# Editing a minibinder against a phage head-tail adapter

Our target was a phage head-tail adapter protein from Lactobacillaceae, a kind of protein that helps join a phage's capsid to its tail.

The target sequence: MKTTYKRPTTSSGDLRTPIAFYRMTENEGIEPGEMLTEPLFECLSQAYAPSNKDNAILETHGVKRGVTVKIRDTRGGFFPKNNDGAVIDDYRYQNVHGENIVWNVVDVRPDFEDDRFIVVVLGESE

The site was an exposed strand with its neighboring strands and loops, and a 90-residue minibinder was modelled against it.

The starting binder: HPIAPAVEEFRRAMEEGSAKEVLRLFMRRLRENEPPLSAELLELARELFRFAAEYAPDEDGYDFSLLRDGGSVIVTLDDADGSSTVRVRQ

That target strand ran from L40 to L44, with nonpolar P18 and F78 and charged R16, E38, R72 and D89 around it. The binder faced it with its third helix, its first strand and the loop between them. Every structure here was computed, and each edit's effect was inferred from a predicted interface, with nothing measured. In each round, the variant was compared with the best design so far, which I'll call the baseline.

## The binder's strand and its surroundings

Round one was F64R, replacing a phenylalanine on the binder's strand that only grazed target E42, C43 and L44. The predicted effect on binding, judged against the baseline, was a large reduction. The variant could not be placed reliably on the target. Perhaps the ring supported the binder's own strand, in a spot ill suited to a charge.

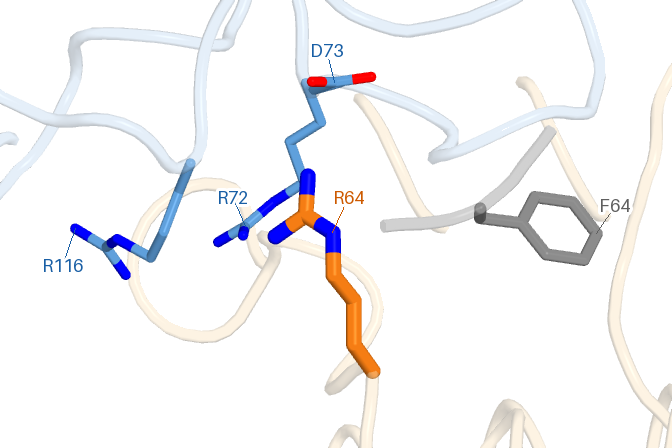
F64R laid onto the baseline pose, with the old side chain gray, the new one orange, and target R72, D73 and R116 blue. Only one of the repeated predictions is pictured each time, with dashes for its possible hydrogen bonds; the text goes by what most predictions agree on, which may be fewer bonds.

Round two, Y62E, changed a loop tyrosine that had a backbone hydrogen bond to target R72. The variant's predicted affinity was lower than the baseline's. The glutamate merely brushed target S12, while binder G61 gained a backbone hydrogen bond to that serine. The loop apparently settled differently, and its new bond may not have made up for the old one.

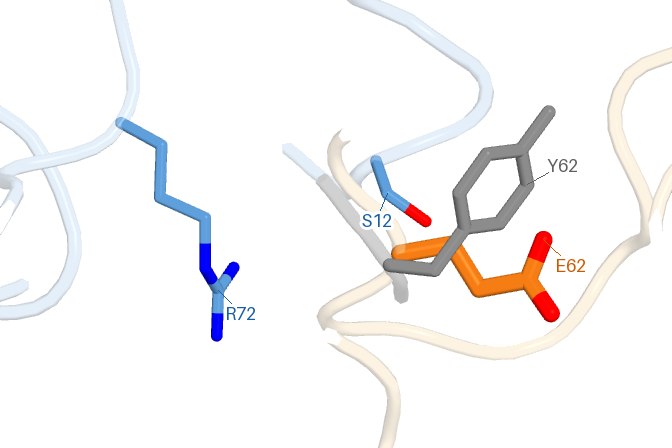
Y62E beside target S12 and R72.

Round three combined S18E and L66R. Binder S18, in a loop, had no lasting target contact; L66 lay against target E42 and shared a backbone hydrogen bond with it, as paired strands do. Built from the baseline, this variant was predicted to be much the weaker binder. No dependable pose emerged. Location made L66R the likelier cause, though neither edit was tested alone.

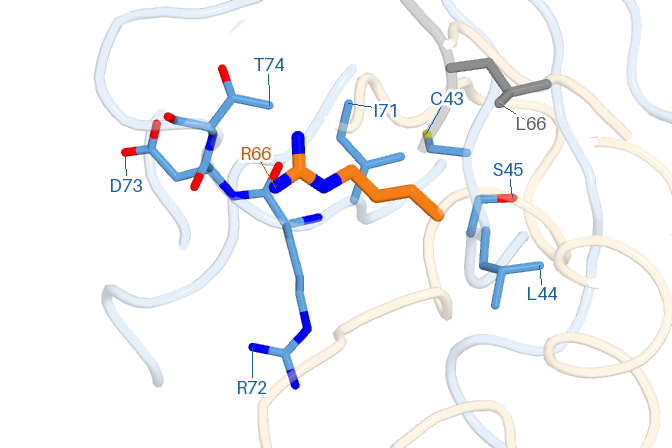
L66R laid onto the baseline pose, near target C43, L44, I71 and R72.

Round four paired R46E with L67K. Binder R46, on the helix, formed a salt bridge with target E42, and L67 nestled against target L40, F41 and F78. The computed effect on binding was a reduction. The binder took a different pose, with E46 bridging to target K53 and touching R109 and F112, close to the like charge of D107; binder K67 skimmed target F112 and D115. Either the charge reversal or the lost hydrophobic packing could have disfavored the original site.

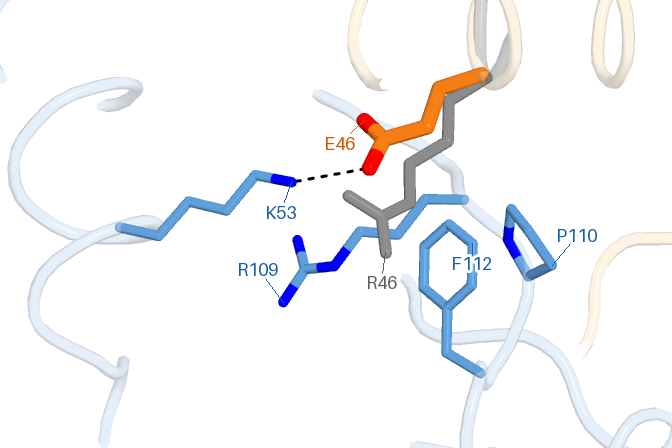
R46E with the old binder laid onto the new pose, near target K53, R109, P110 and F112.

## The helix face and the strand beside it

Round five, A53G, removed a methyl group from a helix residue that rested on target R16. Seemingly, the variant's affinity was higher than the baseline's in the prediction, and A53G was carried forward. The glycine only lightly touched target R16 and L44, and binder F49 lost its contact with target P18. These contacts did not explain the gain, though glycine may have let the end of the helix relax.

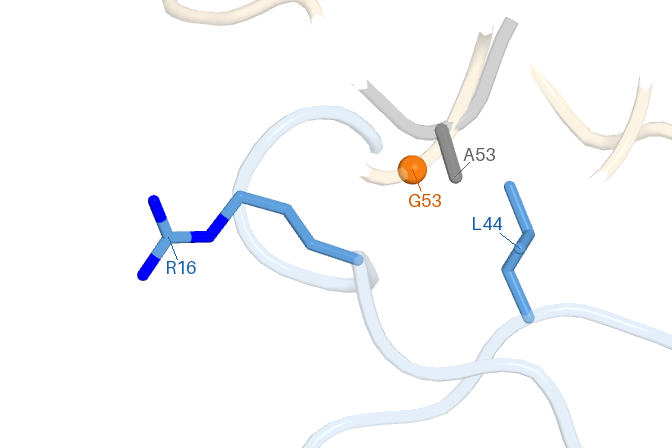
A53G beside target R16 and L44.

Round six brought F49K and Y62T. Binder F49 covered target E42, C43 and L44, while Y62 now had a backbone hydrogen bond to target S12. Made from the new baseline, the variant was modelled as by far the weaker binder, and its placement was uncertain. Burying a lysine's charge against the target strand was plausibly costly, but the threonine may also have contributed.

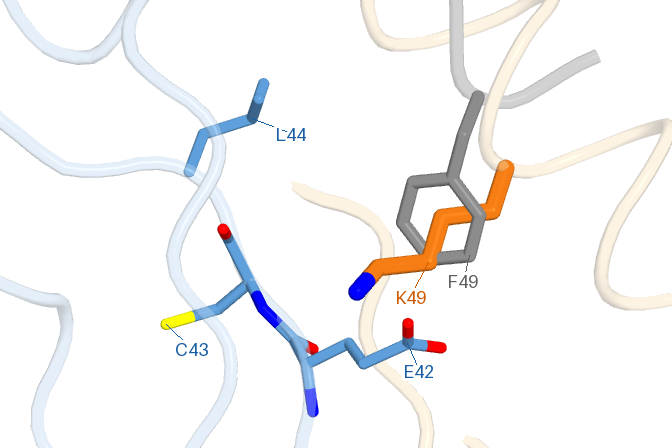
F49K beside target E42, C43 and L44.

Round seven joined F64D and L66A, changing the lightly touching phenylalanine and the leucine paired with target E42. Their predicted effect on binding was a steep reduction, with no trustworthy pose. Both removed nonpolar bulk from the binder's strand, which may have left it poorly supported.

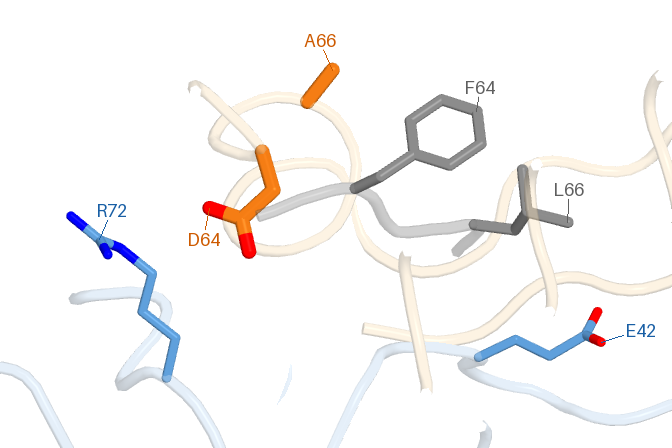
F64D and L66A laid onto the baseline pose, with target E42 and R72.

Round eight was F49M, replacing the helix ring that lay over target E42, C43 and L44. The variant's computed affinity was higher than the baseline's, so F49M was kept. Methionine held those contacts and regained target P18. Its flexible, nonpolar chain probably followed this surface better than a rigid ring, without bringing a charge as lysine had.

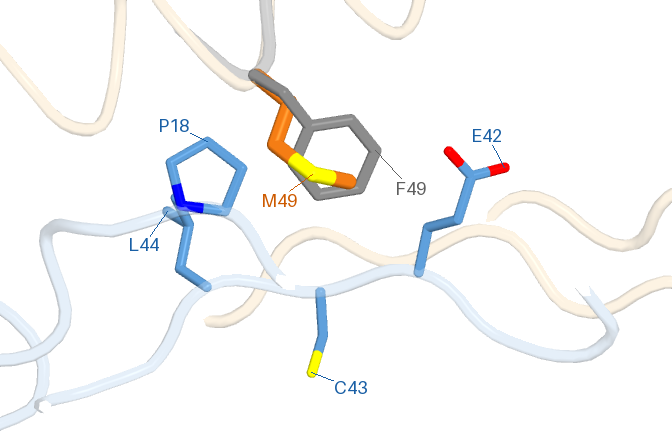
F49M among target P18, E42, C43 and L44.

Round nine, R50K, changed the next helix residue, which formed a salt bridge with target D89. The variant was predicted to bind neither more strongly nor more weakly, and the baseline stayed. Lysine kept the bridge and added packing against target P18, suggesting that either positive side chain could serve.

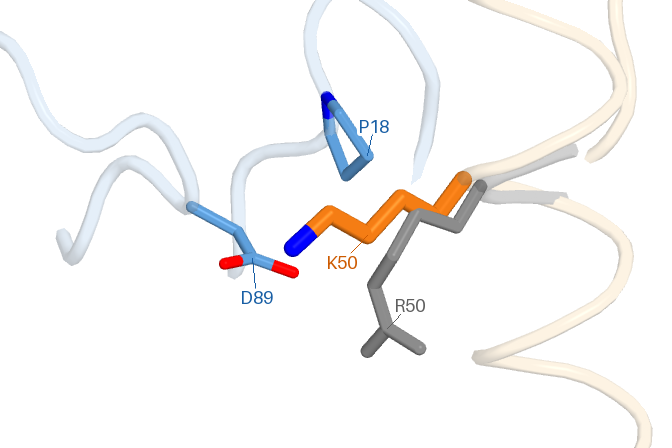
R50K beside target P18 and D89.

## The paired strand and the connecting loop

Round ten tried L66V, at the leucine that both packed against target E42 and paired with its backbone. The modelled effect on binding was a large reduction. Valine kept the backbone bond but lost the packing, and the pose shifted, with binder D78 gaining a salt bridge to target R72. Being hydrophobic and suited to strands was apparently insufficient; valine probably lacked the reach.

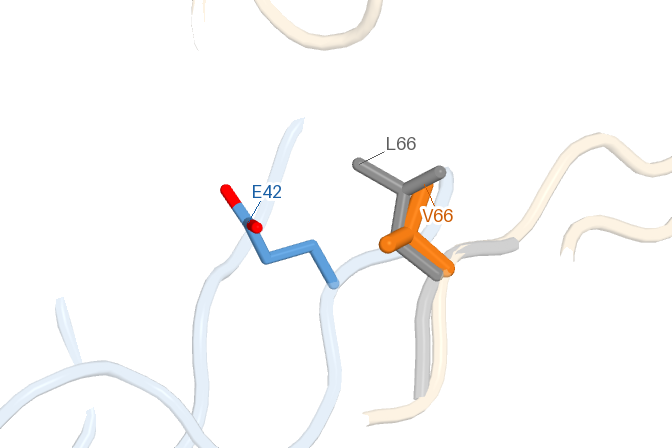
L66V beside target E42.

Round eleven was Y62H. In the current baseline, this loop tyrosine leaned on target L44. The variant's predicted affinity was far lower, and it found no convincing position on the target. A smaller, more polar ring may have been a poor partner for that leucine.

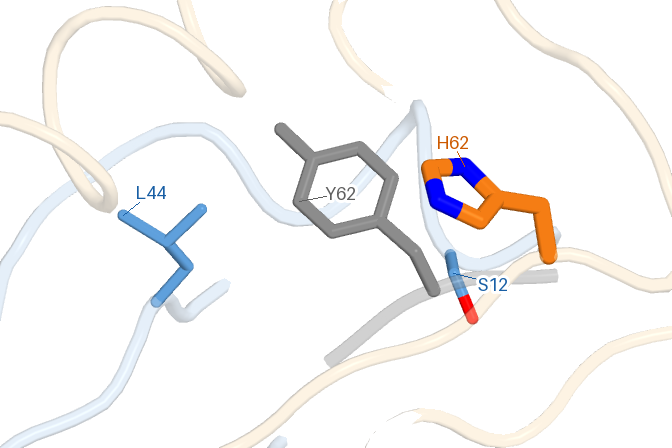
Y62H beside target S12 and L44.

Round twelve combined L66A and L67K, changing the leucine on target E42 and its neighbor on target L40, F41 and F78. This variant was computed to be much the weaker binder, with no settled pose. It probably lost nonpolar packing on both faces of the strand, although the two effects could not be separated.

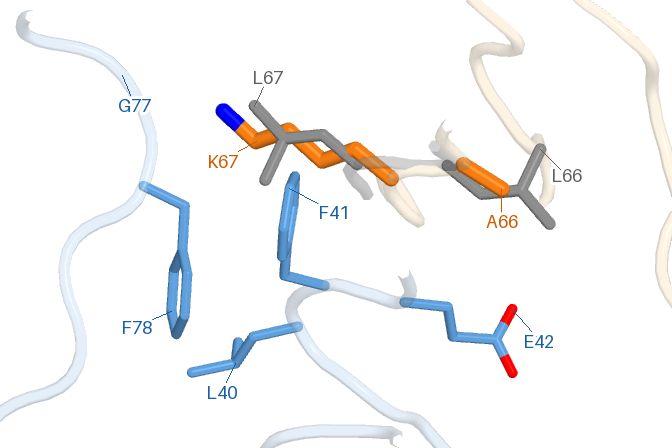
L66A and L67K with target L40, F41, E42, G77 and F78.

Round thirteen made two loop edits, D58P and Y62I. Binder D58 had only glancing contact with target S11 and R16, and Y62 rested on target L44. The predicted effect on binding was an improvement, and both edits entered the baseline. Proline packed against target G13, isoleucine grazed target S12 and L44, and binder G53 gained a backbone hydrogen bond to target R16. Proline may have steadied a useful loop shape while isoleucine kept position 62 nonpolar, but the credit belonged to the pair.

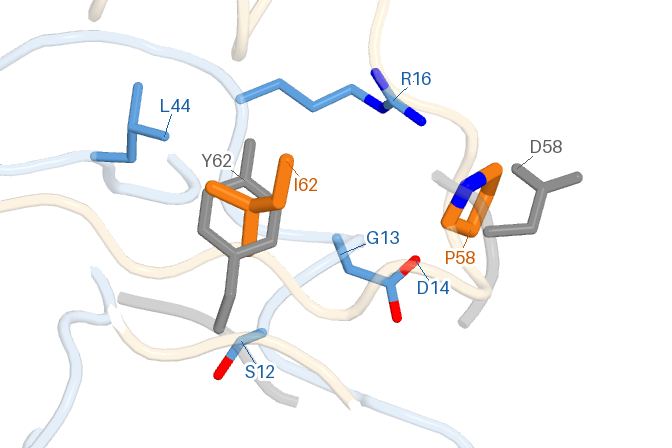
D58P and Y62I with target S12, G13, D14, R16 and L44.

Round fourteen, S65N, changed a strand serine lying against target F41 and C43. Seemingly, the modelled affinity was about the same, and the edit was set aside. Asparagine touched the same residues, so there appeared to be room for a slightly larger polar group, with little to gain from it.

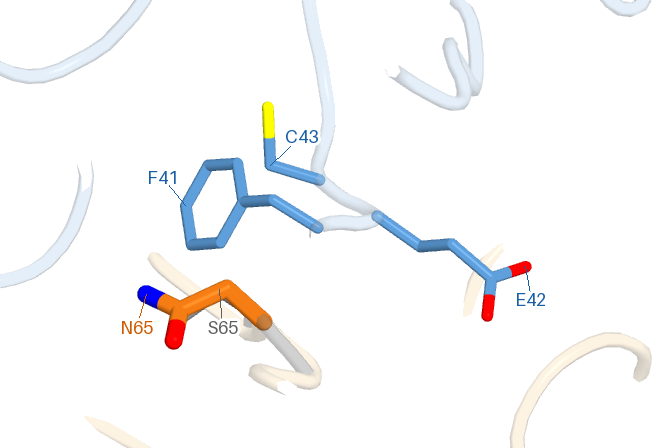
S65N beside target F41, E42 and C43.

## Around the target's charged side chains

Round fifteen was R68I. This strand arginine packed against target E38 and L40, made a salt bridge with the former and paired with the backbone of the latter. The variant was predicted to be a far weaker binder than the baseline. The pose shifted, and isoleucine instead packed and paired with target E42. The salt bridge may have helped hold the strands in register.

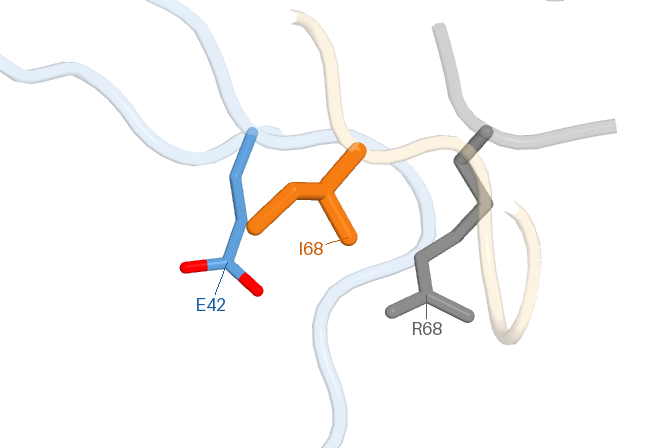
R68I with the old binder laid onto the new pose, beside target E42.

Round sixteen combined R46E and L66Y. Binder R46 now bridged to both target E38 and E42, and L66 still lay on E42. The computed effect on binding was a large reduction, leaving no reliable pose. A glutamate facing those acids would be expected to repel them, though this round alone could not exclude the tyrosine as the cause.

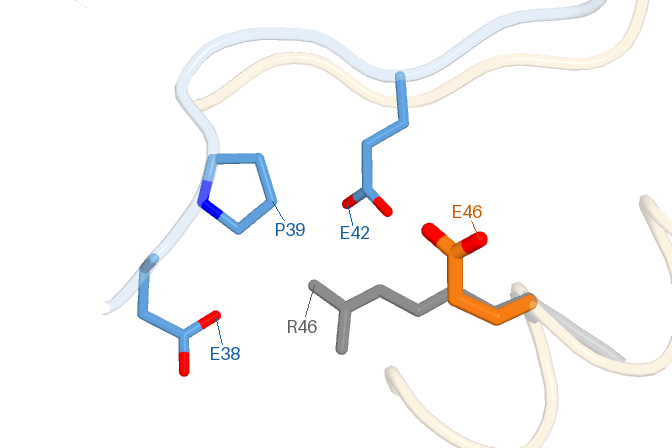
R46E laid onto the baseline pose, with target E38, P39 and E42.

Round seventeen, D63F, replaced a strand aspartate that lay against target R72. The variant's predicted affinity was essentially that of the baseline, which was retained. Phenylalanine also packed against target R72, and binder D78 gained a salt bridge to that arginine. Position 63 apparently did not need a negative charge, perhaps because D78 could supply one.

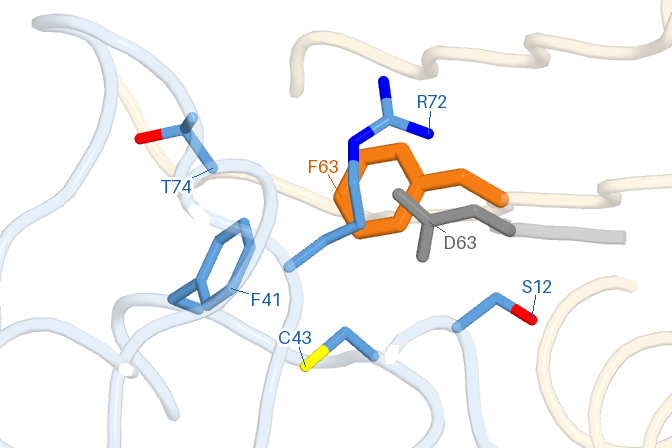
D63F with target S12, F41, C43, R72 and T74.

Round eighteen tested L66Y alone, again at the leucine paired with target E42. Built from the baseline, it was modelled as the weaker binder. Yet tyrosine kept the packing and backbone bond and added a hydrogen bond to target E42. Binder R68 also bonded to the backbone of target P39, and binder D78 bridged to target R72. The contacts did not explain the loss; the bulky ring may have fitted less comfortably. The milder drop than in round sixteen suggested that R46E had done harm there.

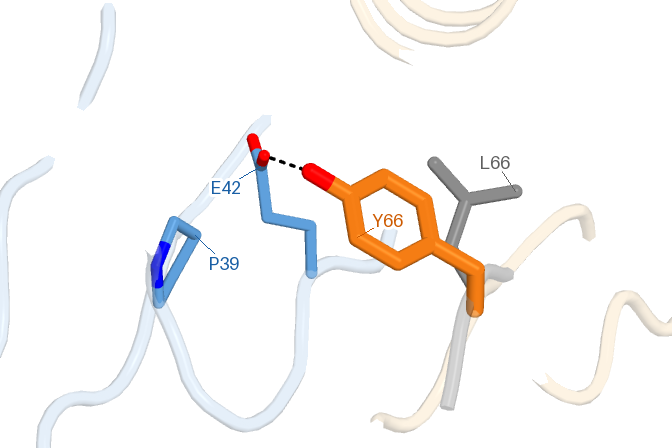
L66Y beside target P39 and E42.

Round nineteen was R46H, at the helix arginine that bridged to target E38 and E42. The predicted effect on binding was a large reduction, and the binder could not be placed with confidence. Histidine, shorter and mostly uncharged at neutral pH, probably could not sustain those salt bridges.

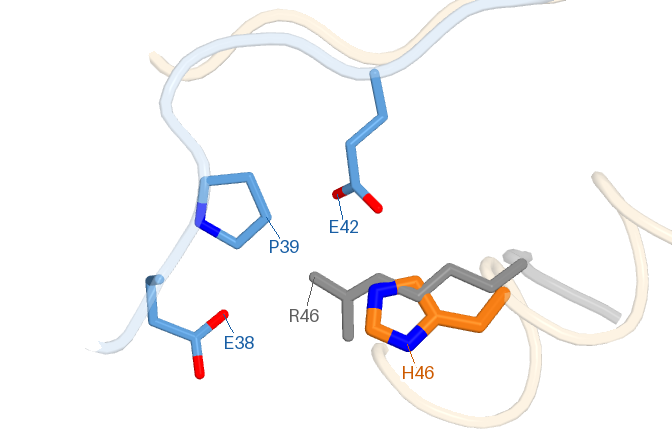
R46H laid onto the baseline pose, with target E38, P39 and E42.

## The whole interface

The best design overall came from round thirteen and carried F49M, A53G, D58P and Y62I. It was predicted to bind far better than the start, through a confidently modelled interface.

Its sequence: HPIAPAVEEFRRAMEEGSAKEVLRLFMRRLRENEPPLSAELLELARELMRFAGEYAPPEDGIDFSLLRDGGSVIVTLDDADGSSTVRVRQ

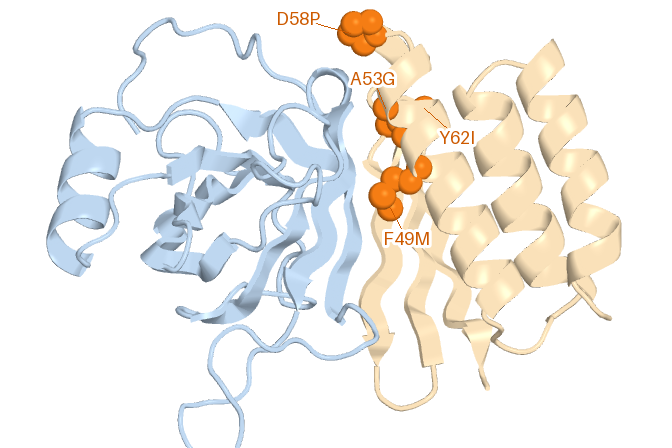
The final complex, with the target pale blue, the binder pale orange, and side chains that differ from the start as orange spheres.

So what did this target want? The predictions favored a binder strand paired with the backbone of target L40 and E42. Binder position 66 did best as leucine, ahead of both shorter valine and larger tyrosine. Binder L67 covered target F41, G77 and F78, and likely needed to stay hydrophobic, though it was never edited alone. They also favored arginines at binder positions 46 and 68, facing the acidic patch of target E38 and E42, while either arginine or lysine at 50 served for target D89.

In the binder's helix and loop, they preferred flexible, nonpolar methionine at 49, glycine at 53 beside target R16, and proline at 58 together with isoleucine at 62. Positions 63 and 65 tolerated the replacements tried.

The predictions argued against replacing binder R46 or R68, resizing L66, putting glutamate or histidine at 62, or placing a charge at 64. Lysine at 49 or 67 also fared poorly, although only in combined edits.